# Designing a nanobody against a Simonsiella muelleri lipocalin-like domain-containing protein

Target sequence: MVKNFTLLTLFSVLLTACGTPSTSSSNTPKNTRLTESHFLGKWLITEGSTPACQEITTFLPNRTWIISSNKSRTAGIWSFNDKTQKLTMQFTSSNLQANCEGDKLDANDFNQIKGIDAVHAVRVTPQGLFVETLDANGKPNNDSYHLQKLP

Starting nanobody, numbered sequentially rather than by an antibody scheme: QVQLVESGGGLVQAGGSLRLSCAASRRLTSRYEMAWFRQAPGKEREFVAKIRGSDGSTTYGDSVKGRFTISRDNAEYLVYLQMDSLKPEDTAVYYCAARYTLPGQSPEVEYSYWGQGTQVTVSS

A model of the two together, with the target as the first chain:
């Protein structure tokens, strides 16, 4: 068993002047807080997605979230803590079907992640959201991804 | 479901270089993270390097940073470890490992697939 070998890469970037300061500065409070409604809907997971093979995560109002790709459906529960501004996600089920790359999630691998809360820091980007998974000490663990909002 | 086979190990003088290869029995898609670990006699297994399939980002253990480089083949069947400026302390059995990754999973997921290892011996 190999644990805790991941180098922590701090990806906490304070507000950079990235994106469009001319438009965002006119109507955005400097300390804009996220709410659950910011997550609702479909999002492209940009890392690992191509035009021919997309992985999509969907946040639903009933605290359900789903990662889907072709026939693969892996689902779980999510919550957002308004006070801490942390997103918590937990996998609960998978149909273990192949994704658009032909990969099936191994049942043993899924059992290792099933039912375990994963806490995330989230920030808004010009294209959507940037999500960083946090370790048990609350530090980024170099396991981050971008979500791009879909219609 | 993934079988991994390492090659490229051997005997090399200190200051020399070696390139290890890890061949996978199937395509290592964007959802696989690949890593190298090593174990010297009498010591615990040590993380060496990893590469994420989704975006190609890399992470290195402190003892090898700046000397070792992990990379992936574009066909996605091979992972390499280029080892430069080798030291006697790098003597170990080197293991290739892989895990299937899902966005949003706990960071404590263990590697599920392991090769049998290849010996690297660095003489002074």

Every structure and binding outcome here is computed, and none has been measured.

## CDR2 and the end of CDR3

Round 1. What follows from S54Y/S112L/Y113H, in CDR2 and late CDR3?

Prediction: Affinity is expected to stay about the same, so the starting design remains the parent, the design to beat. Like serine, Y54 rests on target E47 and hydrogen bonds to target G48 through the backbone, which needs no particular side chain. L112 trades a hydrogen bond with target D109 for packing on target N108 and Q112, while H113 keeps its own bond to D109.

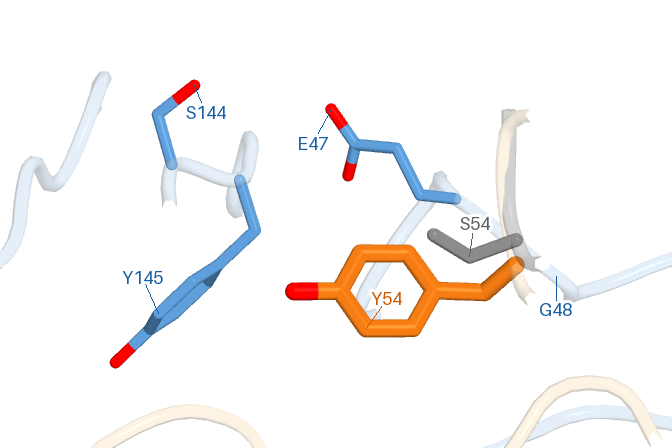
S54Y is shown near target E47 and G48, with the old side chain gray, the new one orange and target residues blue. Throughout, dashed lines are the polar contacts of just the one model drawn; only those that persist from model to model count as bonds in the text.

Round 2. How does S106V/P107Q/Y113R, all in CDR3, fare?

Prediction: The variant is expected to be a weaker binder and is dropped. The pose shifts: V106 leaves target I116 for A118 and T133, and Q107 leaves target T133 and N141 for Q112, I113 and I116. R113 loses the hydrogen bond to target D109, and CDR1 rearranges its contacts. Proline may have held the loop in shape, but no substitution is tested alone.

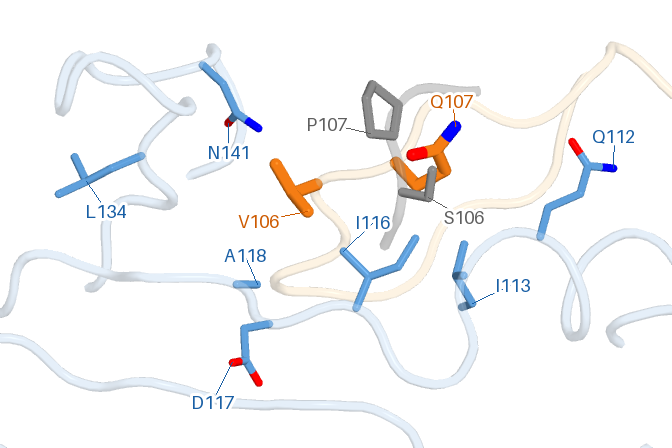
P107Q and S106V are shown near target Q112, I113, I116 and A118, with the old binder laid onto the new pose.

Round 3. What does S57L do in CDR2?

Prediction: Predicted affinity hardly moves, and the parent stays. Serine has no stable target contact, and leucine only grazes target N142, probably too lightly to matter.

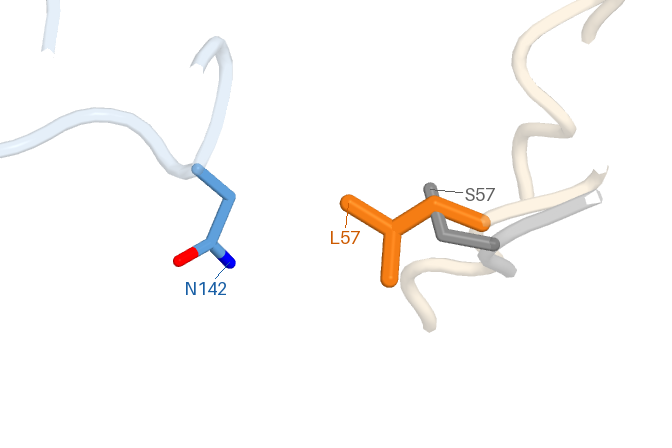
S57L is shown beside target N142.

## CDR1 and its partner loops

Round 4. What happens with R31Q/D55E/V109L, one substitution in each CDR?

Prediction: These substitutions are expected to reduce affinity sharply and are not kept. R31 forms a salt bridge with target E55 and a hydrogen bond to the backbone of target E47; neutral glutamine retains only a hydrogen bond to E55. Binder residue 55 loses contact with E47, binder R52 loses its bond to target S144, and L109 extends its packing beyond target I113. Losing a positive charge on this acidic patch is a plausible cause, though not an isolated one.

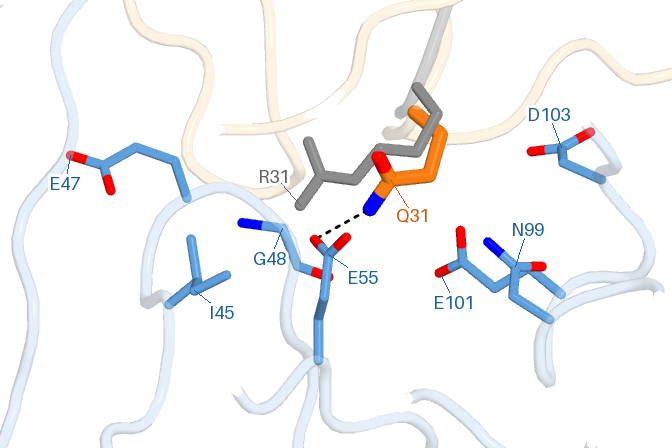
R31Q is shown among target E47, E55, E101 and D103.

Round 5. And R31P/G104T/Y113V, in CDR1 and CDR3?

Prediction: By the model, this variant is far less likely to bind, and it is discarded. It cannot be placed reliably on the target, so its contacts are unknown. Proline cannot reproduce the salt bridge of R31, valine lacks the hydroxyl of Y113, and threonine may constrain the loop where G104 bonds to target Y145. Any of these could contribute.

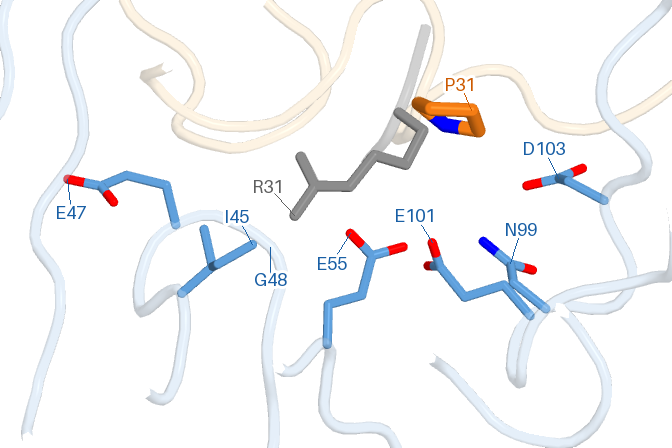
R31P is shown near target E47 and E55, with the variant laid onto the parent's pose.

Round 6. Does V109I in CDR3 change anything?

Prediction: Expected affinity is essentially unchanged, leaving the parent in place. Isoleucine keeps valine's packing on target I113 and also reaches target Q112. Either branched hydrophobic side chain seems adequate.

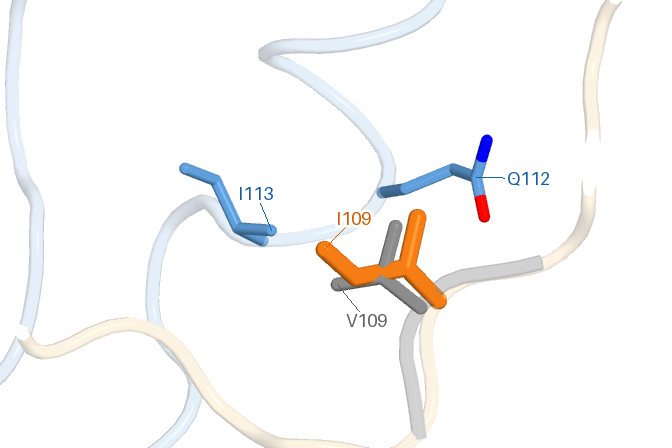
V109I is shown beside target Q112 and I113.

Round 7. What about Y32W in CDR1?

Prediction: This substitution is expected to enhance affinity, and the variant becomes the parent. Both rings only brush target D103, and binder R27 loses a hydrogen bond to the backbone of target E101. The contacts do not explain the gain.

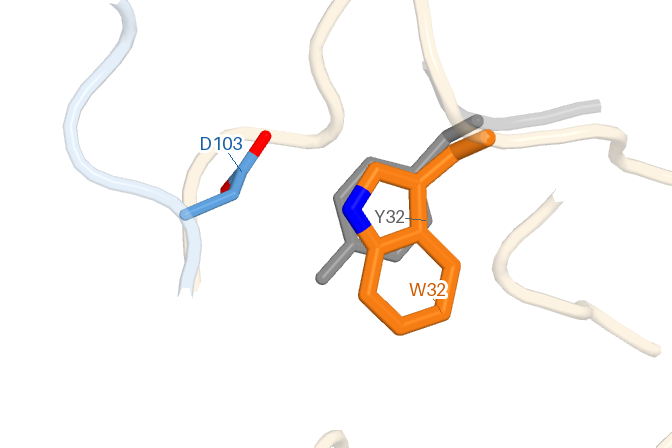
Y32W is shown beside target D103.

## Around the tip of CDR3

Round 8. How does T59I/P103V, in CDR2 and CDR3, compare?

Prediction: Predicted affinity is similar, so the Y32W parent stays. I59 packs on target N142, which threonine only grazes. V103 keeps proline's contacts with target I45 and Y145 but loses I67, and binder G104 loses its bond to Y145. Gains and losses may cancel.

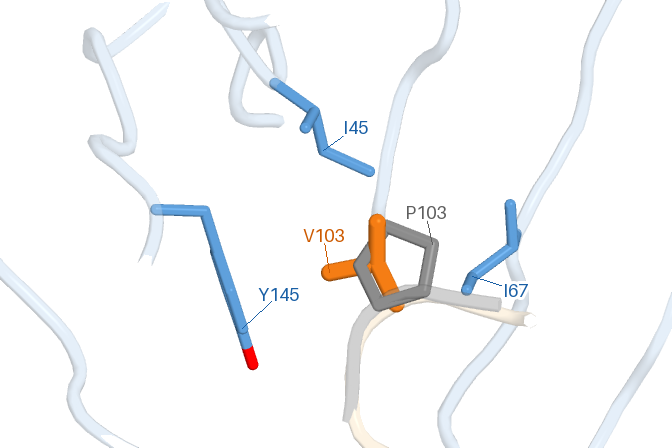
P103V is shown with target I45, I67 and Y145.

Round 9. What comes of S54D/Y100F/Y113S, in CDR2 and CDR3?

Prediction: By the model, binding is about as likely as before, and the parent is retained. D54 preserves the backbone bond to target G48. F100 packs on target D103 and L105 as tyrosine does, suggesting that the hydroxyl is dispensable. S113 lets go of target D109, while binder T59 gains a hydrogen bond to target N142.

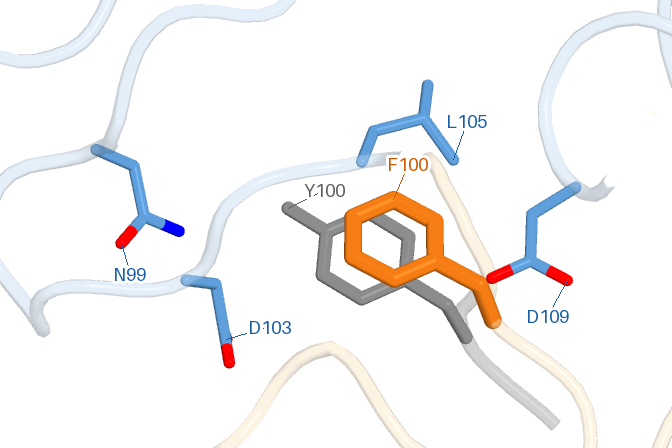
Y100F is shown near target D103, L105 and D109.

Round 10. What does G104R do at the tip of CDR3?

Prediction: Predicted affinity is much lower, and arginine is rejected. In place of glycine's backbone bond to target Y145, it packs on target I45 and Y145, bonds to the backbone of E47 and forms a salt bridge with E55. But the pose shifts, pulling binder L102 off target F91 and binder P103 off I45. The new charge pair apparently cannot repay the disrupted hydrophobic packing.

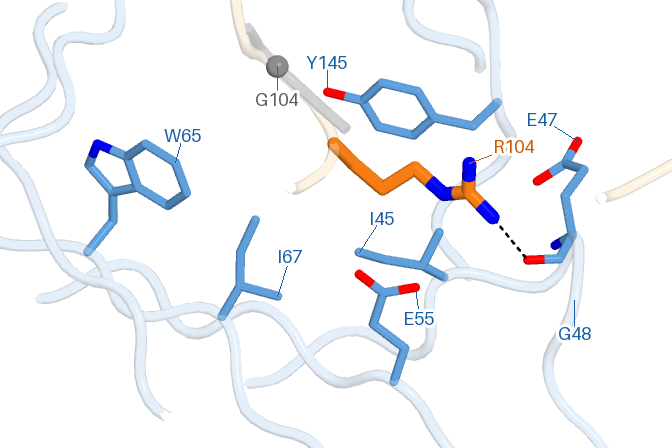
G104R is shown among target I45, E47, E55 and Y145.

Round 11. What is the effect of L102A, nearby in CDR3?

Prediction: A weaker binder is expected, so leucine stays. Alanine still touches target F91, but binder Q105 no longer does. A methyl group buries less surface than leucine, which probably loosens the packing around that ring.

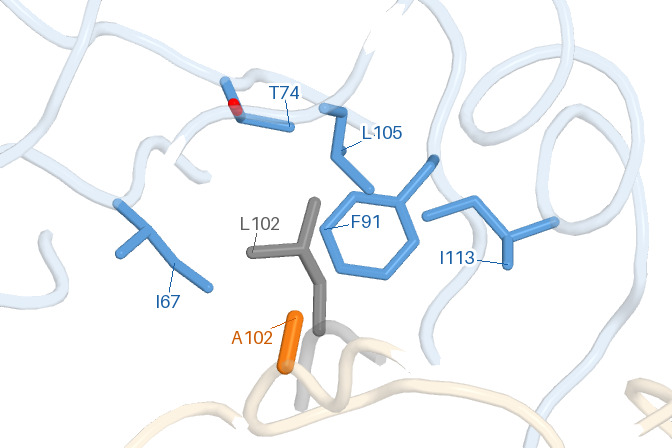
L102A is shown near target I67, T74, F91, L105 and I113.

Round 12. How does S54A/G104F/E108Y, in CDR2 and CDR3, turn out?

Prediction: This variant is expected to be a stronger binder, and all three substitutions pass into the new parent. F104 reaches a largely hydrophobic pocket that glycine leaves unfilled, lined by target I45, T57, W65, M89, H120, V131, Y145 and L147, and its backbone bonds to H120. An uncharged ring plausibly suits this lining better than arginine does. Y108 packs on target A136 and bonds to its backbone, where glutamate barely reaches, and A54 keeps serine's contacts. The pocket is an attractive explanation, but F104 is not tested alone.

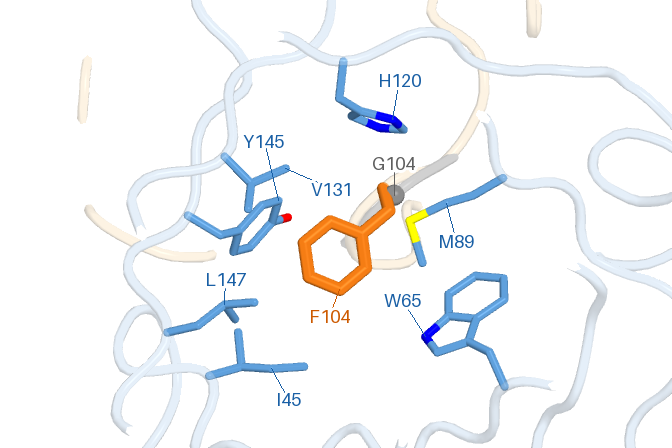
G104F is shown among target I45, W65, M89, H120, V131, Y145 and L147.

## CDR2 along target residues 142 to 145

Round 13. What happens with R52S in CDR2?

Prediction: The substitution is expected to reduce affinity and is not adopted. R52 makes a salt bridge with target D143 and a hydrogen bond to the backbone of target S144. Short, neutral serine makes no lasting contact, and binder A54 loses its bond to target G48. Arginine's reach and charge seem to anchor CDR2.

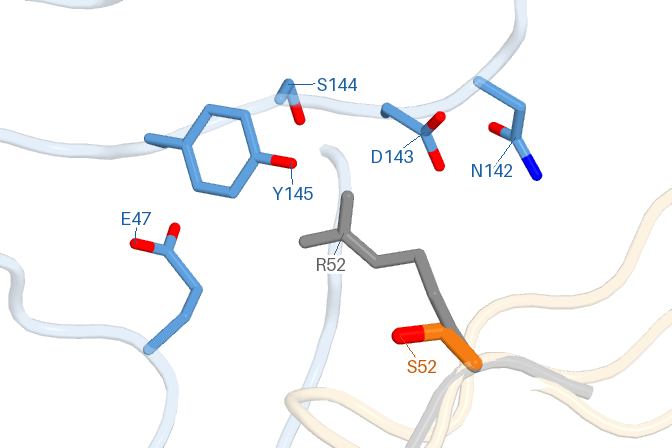
R52S is shown near target D143, S144 and Y145.

Round 14. What about R52S/A54S/Y108E, in CDR2 and CDR3?

Prediction: Predicted affinity falls far below the parent's, and the variant is set aside. The arginine contacts vanish again, S54 only skims target E47 and G48, and E108 loses the hold on target A136. The drop exceeds that of R52S alone, suggesting that A54, Y108 or both contribute, at least when R52 is absent.

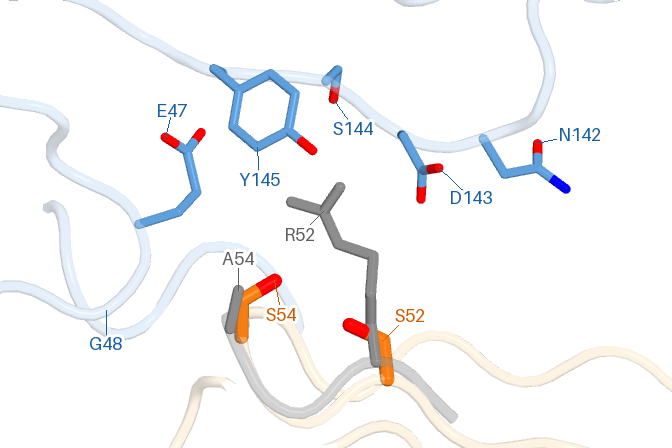
R52S and A54S are shown near target E47, G48, D143 and S144.

Round 15. Where does R52A/Y113F, in CDR2 and CDR3, lead?

Prediction: A much weaker binder is expected, so the parent stands. Alanine also loses target D143 and S144, and F113, lacking a hydroxyl, gives up the hydrogen bond to target D109. Round 9 tolerates losing that bond in an earlier parent, so position 52 is the likelier cause, although the two losses may compound.

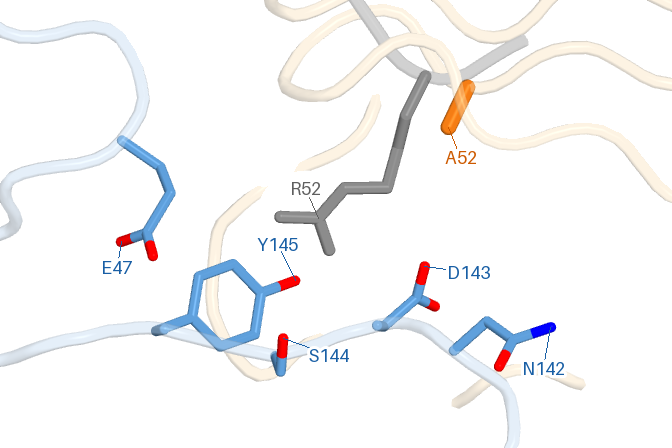
R52A is shown near target D143, S144 and Y145.

Round 16. What follows from S57L/Y100L, in CDR2 and CDR3?

Prediction: Predicted affinity is higher, and both substitutions are kept. L57 packs on target N142, which serine does not hold, and binder T58 gains a backbone hydrogen bond there. Y100 lies on target L105 and D109, whereas L100 lies on D103, K104 and L105, perhaps fitting that loop more closely. S57L alone makes little difference in round 3, but that parent differs, so neither leucine can take sole credit.

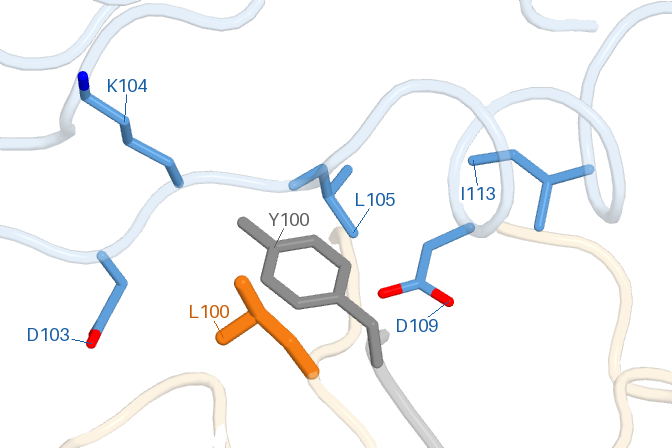
Y100L is shown near target D103, K104, L105 and D109.

## What this target wants

The best design carries Y32W/S54A/S57L/Y100L/G104F/E108Y. Its interface is modelled with confidence, and it is expected to be a far stronger binder than the starting nanobody.

Final sequence: QVQLVESGGGLVQAGGSLRLSCAASRRLTSRWEMAWFRQAPGKEREFVAKIRGADGLTTYGDSVKGRFTISRDNAEYLVYLQMDSLKPEDTAVYYCAARLTLPFQSPYVEYSYWGQGTQVTVSS

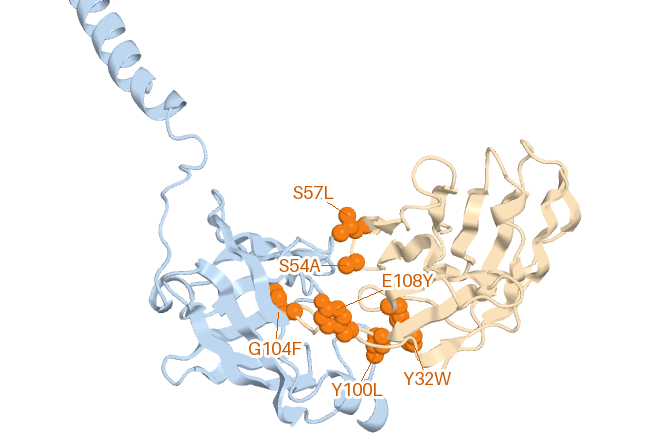
The whole final complex is shown with the target pale blue, the binder pale orange and side chains that differ from the start as orange spheres.

The predictions favor a hydrophobic CDR3 tip: phenylalanine at binder position 104 in the pocket around target W65, M89 and Y145, and leucine at 102 against target F91. Around it, they favor arginines facing acidic target residues, R52 at D143 and, less directly tested, R31 at E55.

Tryptophan is preferred at binder position 32, for reasons that remain unclear. The leucines at 57 and 100, alanine at 54 and tyrosine at 108 are supported only in combinations. Position 54 accepts varied side chains in the early parents, and 109 takes valine or isoleucine.

The predictions argue against shortening binder R52 or L102, placing arginine at 104, and the combinations that replace R31 or P107. An added salt bridge is not expected to help if it displaces the hydrophobic tip.